The starting design is an antibody Fv with no reliable modelled position on its target, a cadherin domain of human protocadherin Fat 4.

Target: NSTNYTFYFEEEQRAGSFVGKVSAVDKDFGPNGEVRYSFEMVQPDFELHAISGEITNTHQFDRESLMRRRGTAVFSFTVIATDQGIPQPLKDQATVHVYMKDINDNAPKF

Starting design: VH: QVQLQESGPGLVKPSQTLSLTCSFSGFSLSTFGVAIGWIRQPSGKGLEWLAHIFSDEYINYNPSLKSRLTISKDTSKNQVSLKITSVTAADTAVYFCAHDYNQSGIFDYWGQGTLVTVSS VL: DIQMTQSTSSLSASVGDRVTITCRASQSINGYLNWYQQKPGKAVKLLIYYAKNLQSGVPSRFSGSGSGTDYTLTISSLQQEDFATYFCQQSYDFPPTFGQGTKLEIK

The two are predicted to dock like this:
Amino acid sequence: NSTNYTFYFEEEQRAGSFVGKVSAVDKDFGPNGEVRYSFEMVQPDFELHAISGEITNTHQFDRESLMRRRGTAVFSFTVIATDQGIPQPLKDQATVHVYMKDINDNAPKF
Amino acid sequence: QVQLQESGPGLVKPSQTLSLTCSFSGFSLSTFGVAIGWIRQPSGKGLEWLAHIFSDEYINYNPSLKSRLTISKDTSKNQVSLKITSVTAADTAVYFCAHDYNQSGIFDYWGQGTLVTVSS
Amino acid sequence: DIQMTQSTSSLSASVGDRVTITCRASQSINGYLNWYQQKPGKAVKLLIYYAKNLQSGVPSRFSGSGSGTDYTLTISSLQQEDFATYFCQQSYDFPPTFGQGTKLEIK
């Protein structure tokens, strides 16, 4: 459990590839079965598994295309962990950074 | 709570440099993934994106204006500044700064804008 | 640059009407389309992001739809406070670009 996550993800991986995992564990939330994870804002480039906290990509990334489209090859977003507490669910949040790594495309050099 | 406010000179003479400041609260440019953008609106016209600066000091400018723009930040003061050189009447506009969520180009919080008039 | 076109610059409507505002991109933007509301003297407000997702705090009478090059913002039952100018903006490719705006006025 952390409030700030950094993942490194190589470009051009097939959809559904593992990016990273977030985990919220504290005294009041109970074990994993009572926590639901969600994006604060929808992230079309990633999927977040509501139970496990696993994050996967939704499509292959091209780092140079991301630089052109976004001005950066780094994704930053907030995830929310929610319990099913009574009278009201309790929430906590964490920031996730995903650094896009260049695929090594350099030919060997003499 | 996120808030942004622009300040500028109000009136600038042609050929001079226009300097703008964005003061903000509720977030920090030392937080990774945070970005501030500048957008302007000439009277009765659409919005034009000018520049952004990220917390790691990565900077991009609108290609059509790049030679005249300089953006910088002062993280300790929670301020971002934009300079536009060699102004003409075409630079008369309301200038906005805005928070750029997740470096995505989604501007989720804006200032109220500051009018800058370029006139002799 | 991707050009964003809102072909209607002004639209008249009455409270209670269903209103649709359209936006066209010069190339496919794959749903990376955001909608903003602007009122004089006030900060611009994000309404819809990624074509169809409602920003927190925005009333549910607002909705967005579309794909490819053609996008719409719909207000299902117009309220007095909805008279404003509405802009679309693409976040698909650098640099971000905006439509010219559609002003929604009282009939």

Every structure and effect on binding here is a computational prediction, not a measurement. H: and L: mark the binder's heavy and light chains, unprefixed residues are the target's, and numbering is sequential along each chain. The parent is the best design so far.

## Variant 1

Problem: Do H:Y101Q, H:Q103W and L:Y50I reduce the binder's hold?

Solution: Yes, the predicted hold is reduced. Neither design settles into a dependable pose, so contacts cannot explain these CDR-H3 and CDR-L2 substitutions. The parent stays.

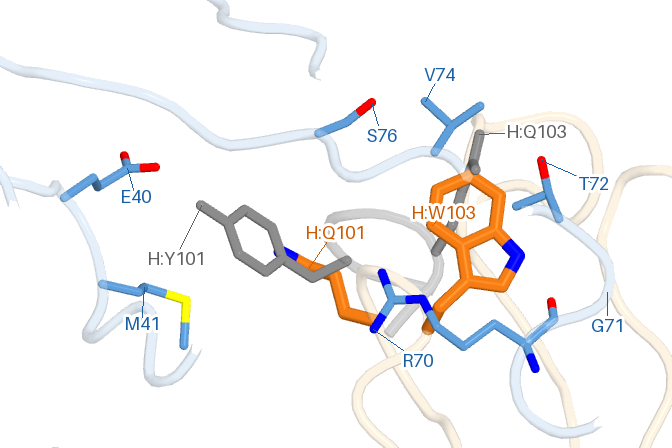
H:Q103W and H:Y101Q near M41, R70 and T72, with old side chains gray, new ones orange and target residues blue. In every panel, a dashed line is a polar contact in that particular model; the text counts only contacts that most of the models share.

## Variant 2

Problem: Is complex formation favoured or disfavoured by L:Y49W, L:Q55W and L:D93Y?

Solution: Neither; predicted formation is about the same. New aromatics in the framework, CDR-L2 and CDR-L3 leave the placement uncertain and are dropped.

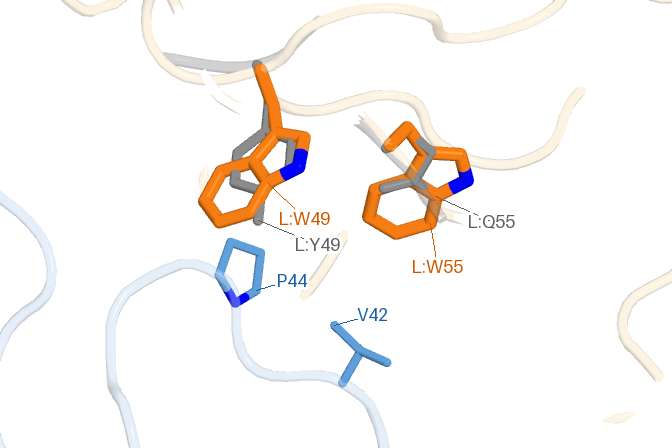
L:Y49W and L:Q55W near V42 and P44, with the parent overlaid on the new pose.

## Variant 3

Problem: Would adopting H:F32L and H:Y58E improve our hit?

Solution: Yes, a large predicted improvement. A defined pose emerges, with H:L32 in CDR-H1 against H97 and Y99, and H:E58 in CDR-H2 grazing G71. Leucine may fit that strand surface better than phenylalanine, but neither substitution is tested alone. Both carry forward.

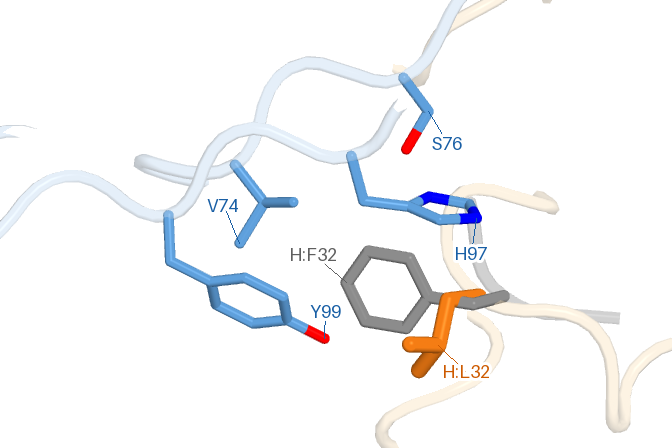
H:F32L near V74, S76, H97 and Y99.

## Variant 4

Problem: True or false: H:G33D, H:Q103N and L:N53R make a weaker binder.

Solution: False; predicted binding barely shifts. In a different pose, H:D33 forms a salt bridge with R70, and L:R53 with E47. However, H:103 loses its hydrogen bond to T72 and L:53 leaves V42, perhaps cancelling the gains. The parent stays.

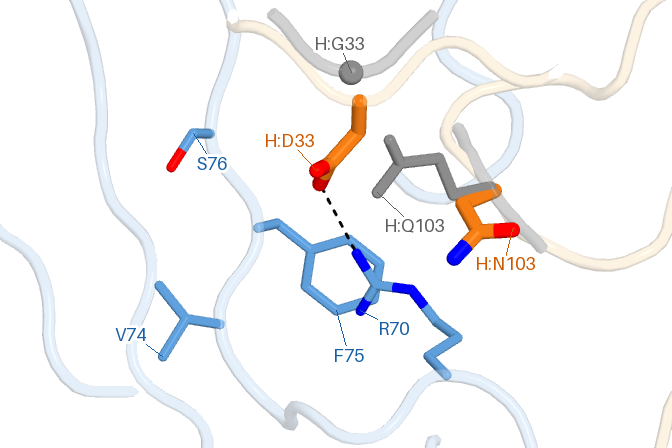
H:Q103N and H:G33D near R70 and S76, with the parent overlaid on the new pose.

## Variant 5

Problem: Is binding lost with H:F54R, H:S104W and L:F94E?

Solution: Yes, predicted binding declines slightly. Where serine only brushed R70, H:W104 lies against L66, R70, T72 and F75. H:R54 and L:E94 add hydrogen bonds to the target backbone. Yet H:N102 and H:Q103 lose their backbone bonds to R70, suggesting a cost to accommodating tryptophan. None is kept.

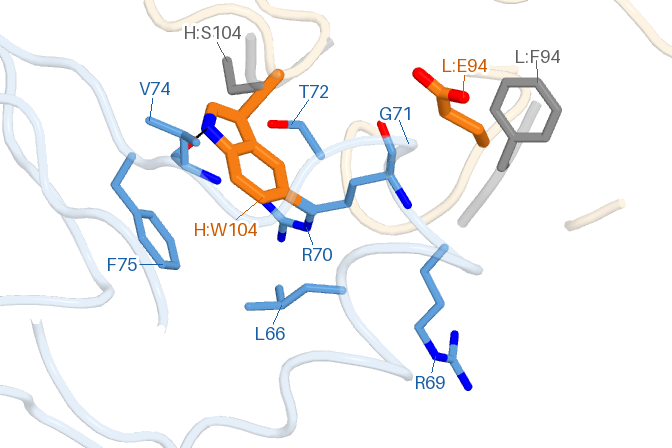
H:S104W and L:F94E near L66, R69, R70 and F75.

## Variant 6

Problem: Do H:G33S, H:Q103T and L:Y49L weaken or strengthen the grip?

Solution: Neither; the modelled grip is essentially unchanged. As the pose shifts, H:S33 bonds to the S76 backbone, H:T103 trades R70 and T72 for P44, D45 and R69, and L:L49 leaves M41 and V42 for P44. These exchanges seem to balance, and the parent stays.

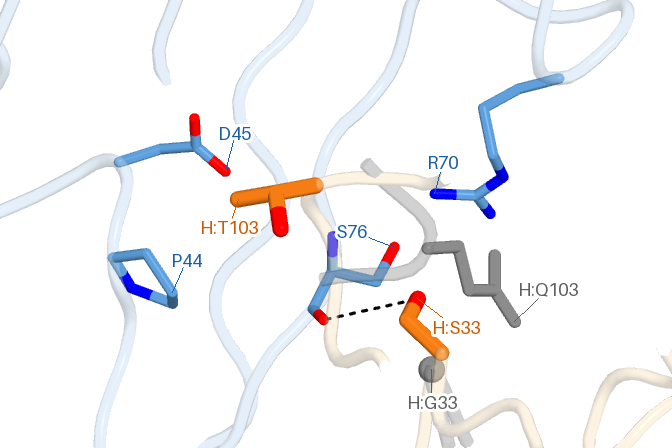
H:Q103T and H:G33S near P44, D45 and S76, with the parent overlaid on the new pose.

## Variant 7

Problem: Do H:N102L, H:S104D and L:Y92D loosen the hold?

Solution: Yes, the computed hold loosens. Leucine cannot make asparagine's side-chain hydrogen bonds to Q43 and the S76 backbone, and L:D92 gives up tyrosine's packing against R69. Salt bridges from H:D104 to R69 and R70 apparently fail to compensate. All are discarded.

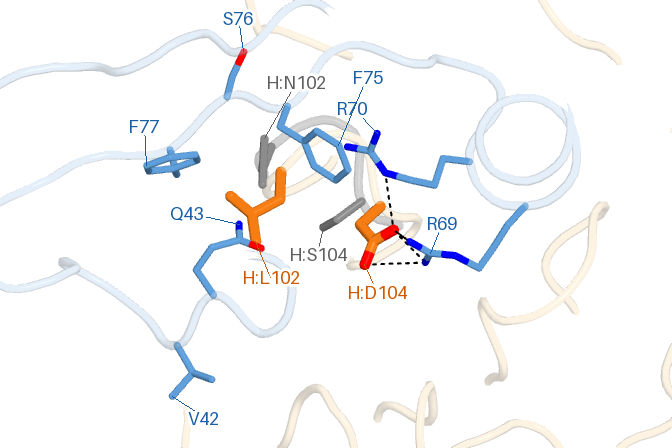
H:N102L and H:S104D near Q43, R69, R70 and S76.

## Variant 8

Problem: Do H:F54L, H:Y101A and L:Y92W favour or disfavour complex formation?

Solution: Formation is predicted to be favoured. H:L54 keeps T72 but releases G71, whose backbone now bonds to H:N60. H:A101 gives up M41, while L:W92 keeps an aromatic face against R69. The broader ring may suit arginine's flat end, though the contacts single out no cause. This becomes the parent.

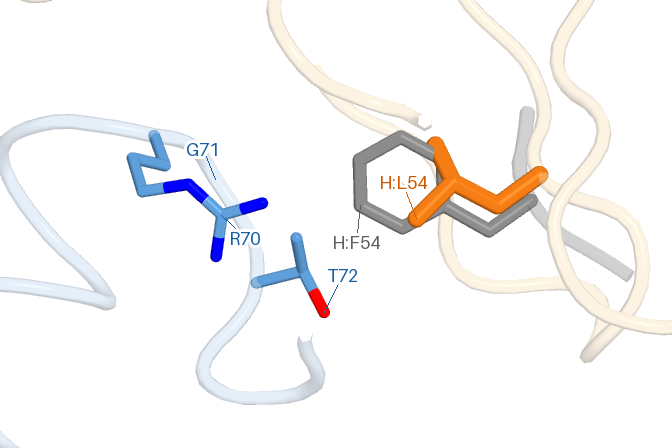
H:F54L near R70, G71 and T72.

## Variant 9

Problem: Would swapping the parent for the H:L32S, H:E58Y and L:W92A variant improve our hit?

Solution: No, a large predicted setback. The pose changes, with H:S32 losing H97 and L:A92 losing R69, although the restored H:Y58 meets R70 and G71. The small side chains probably remove useful packing. The parent stays.

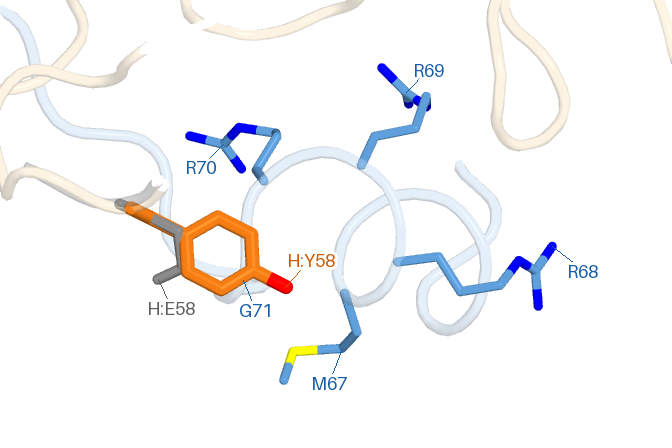
H:E58Y near R70 and G71, with the parent overlaid on the new pose.

## Variant 10

Problem: True or false: H:H52Y and L:D93Y weaken binding.

Solution: True, predicted binding weakens. The original residues skim the arginines R68 to R70, while neither tyrosine finds a lasting partner. The cost may be indirect, since H:N60 loses G71 and L:Y50 loses V42. Neither is kept.

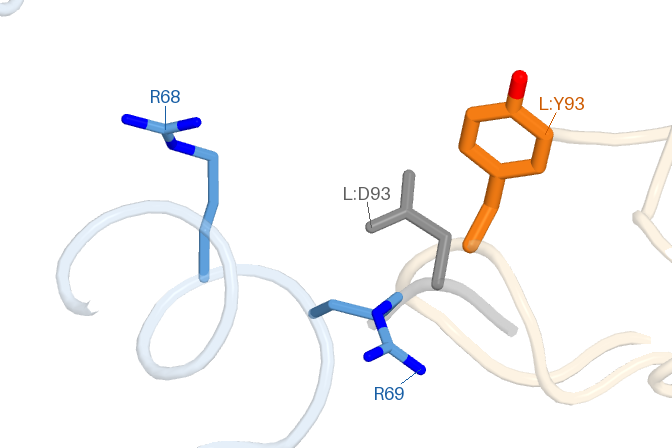
L:D93Y near R68 and R69.

## Variant 11

Problem: Is binding lost with H:G33D, H:N102D and L:Y32E?

Solution: No, a gain is predicted. H:D33 turns a glancing contact with H97 into a hydrogen bond. H:D102, replacing a by now loosely engaged asparagine, bonds to Q43 and, through its backbone, R70. In CDR-L1, L:E32 exchanges P44 and D45 for a salt bridge with R69. Acids plausibly complement this basic patch, though H:G33D also appeared in the neutral variant 4. All carry forward.

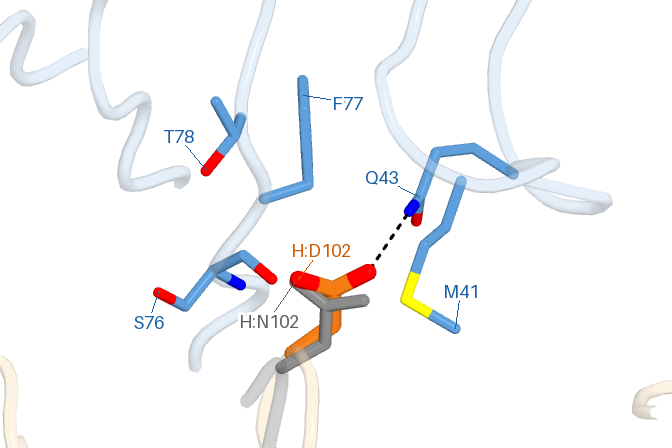
H:N102D near Q43, S76 and F77.

## Variant 12

Problem: Do H:S104D, L:Y49L and L:W92E weaken or strengthen the grip?

Solution: They greatly weaken the predicted grip, and no dependable pose remains. In the parent, L:W92 rests against R69, while L:Y49 covers M41 and V42. Since L:Y49L was tolerated in variant 6, suspicion falls on the acids, which echo variant 7. The parent stays.

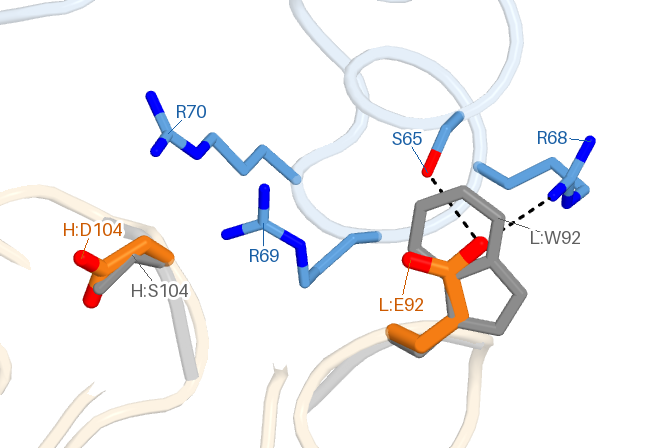
L:W92E and H:S104D near R69 and R70, with the parent overlaid on the new pose.

## Variant 13

Problem: Do H:S28H, H:D56S and H:D102F reduce the hold?

Solution: Yes, the expected hold falls sharply. In a different pose, H:F102 lies against M41, Q43, P44 and F77 but loses the Q43 hydrogen bond. H:S56 loses T72 and V74, and H:28 stays unengaged. Added nonpolar contact seems a poor exchange for those polar bonds. None is kept.

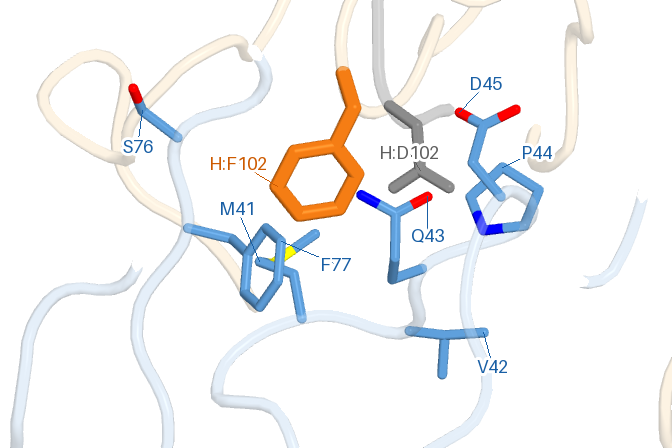
H:D102F near M41, Q43 and F77, with the parent overlaid on the new pose.

## Variant 14

Problem: Is complex formation favoured or disfavoured by H:D102N, H:Q103G and L:N53Y?

Solution: Strongly disfavoured, by prediction. H:N102 bonds to the V74 backbone instead of Q43, H:G103 loses glutamine's bonds to R70 and V74, and L:Y53 simply retains V42. Lost charge and glycine's flexibility may unsettle CDR-H3. The parent stays.

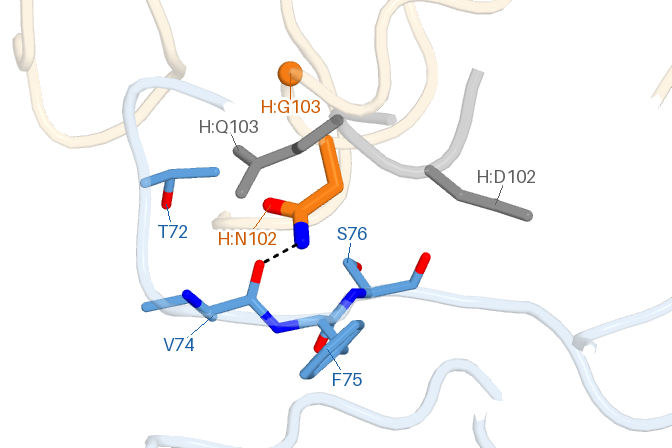
H:D102N and H:Q103G near V74, F75 and S76, with the parent overlaid on the new pose.

## Variant 15

Problem: Would adopting H:S104Y, L:Y50F and L:N53H improve our hit?

Solution: No, a predicted setback. H:Y104 gains hydrogen bonds to Q43 and D45, but H:Q103 loses its backbone bond to R70, as in variant 5, so bulk here may displace the loop. L:F50 loses V42, which L:H53 retains. All are dropped.

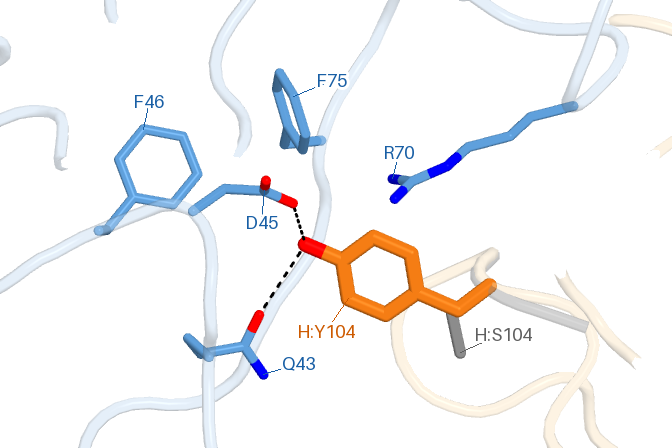
H:S104Y near Q43, D45, R70 and F75.

## Variant 16

Problem: True or false: H:A35T, H:S55N and H:E57K make a weaker binder.

Solution: False, it is predicted to bind more strongly. H:N55 hydrogen-bonds to Y99, where the shorter serine only grazed S76 and H97. Neither H:35 nor H:57 makes lasting contact before or after. The pose shifts, bringing H:T31 and H:D33 to N4 while H:L54 and H:D56 leave T72. The new strand contacts may explain the gain, and all three substitutions are kept.

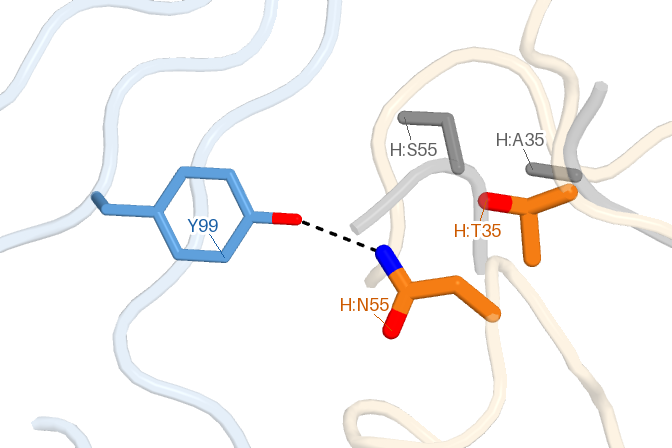
H:S55N and H:A35T shown with Y99, with the parent overlaid on the new pose.

## What this target wants

Variant 16 is the best overall, with a confidently modelled interface and far better predicted binding than the start.

Final design: VH: QVQLQESGPGLVKPSQTLSLTCSFSGFSLSTLDVTIGWIRQPSGKGLEWLAHILNDKEINYNPSLKSRLTISKDTSKNQVSLKITSVTAADTAVYFCAHDADQSGIFDYWGQGTLVTVSS VL: DIQMTQSTSSLSASVGDRVTITCRASQSINGELNWYQQKPGKAVKLLIYYAKNLQSGVPSRFSGSGSGTDYTLTISSLQQEDFATYFCQQSWDFPPTFGQGTKLEIK

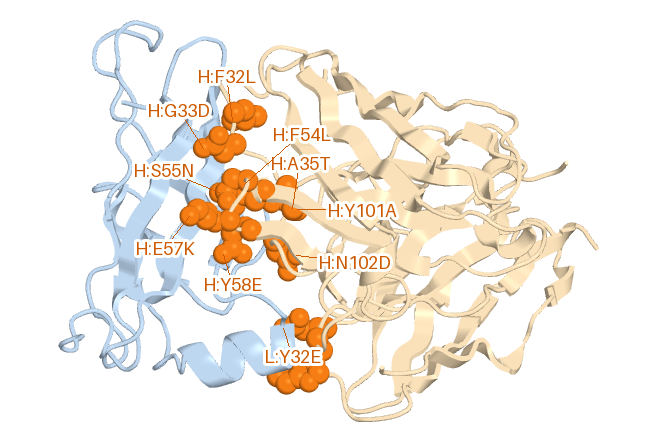
The final complex, with the target pale blue, the binder pale orange and side chains that differ from the start as orange spheres.

Because substitutions came in groups, preferences at single positions are inferences. The predictions favour hydrogen bonds around R69, R70 and G71, supplied by the backbones of L:W92, L:F94 and H:D102 and by H:N60. They favour an aromatic at L:92 and aspartate at H:102, which arrived alongside the acids H:D33 and L:E32.

Along the strands, they favour leucines at H:32 and H:54 against T95 and H97, backbone bonds from H:T31 and H:D33 to N4, and a polar H:N55 reaching Y99. The polar H:E58 and H:Q103 bond to T72 and S76, while the aromatic L:Y49 and L:Y50 cover M41, V42 and P44.

The predictions argue against bulky or acidic residues at H:104, nonpolar ones at H:102, and small or acidic ones at L:92. Added salt bridges or packing often bring no predicted benefit when they displace existing hydrogen bonds.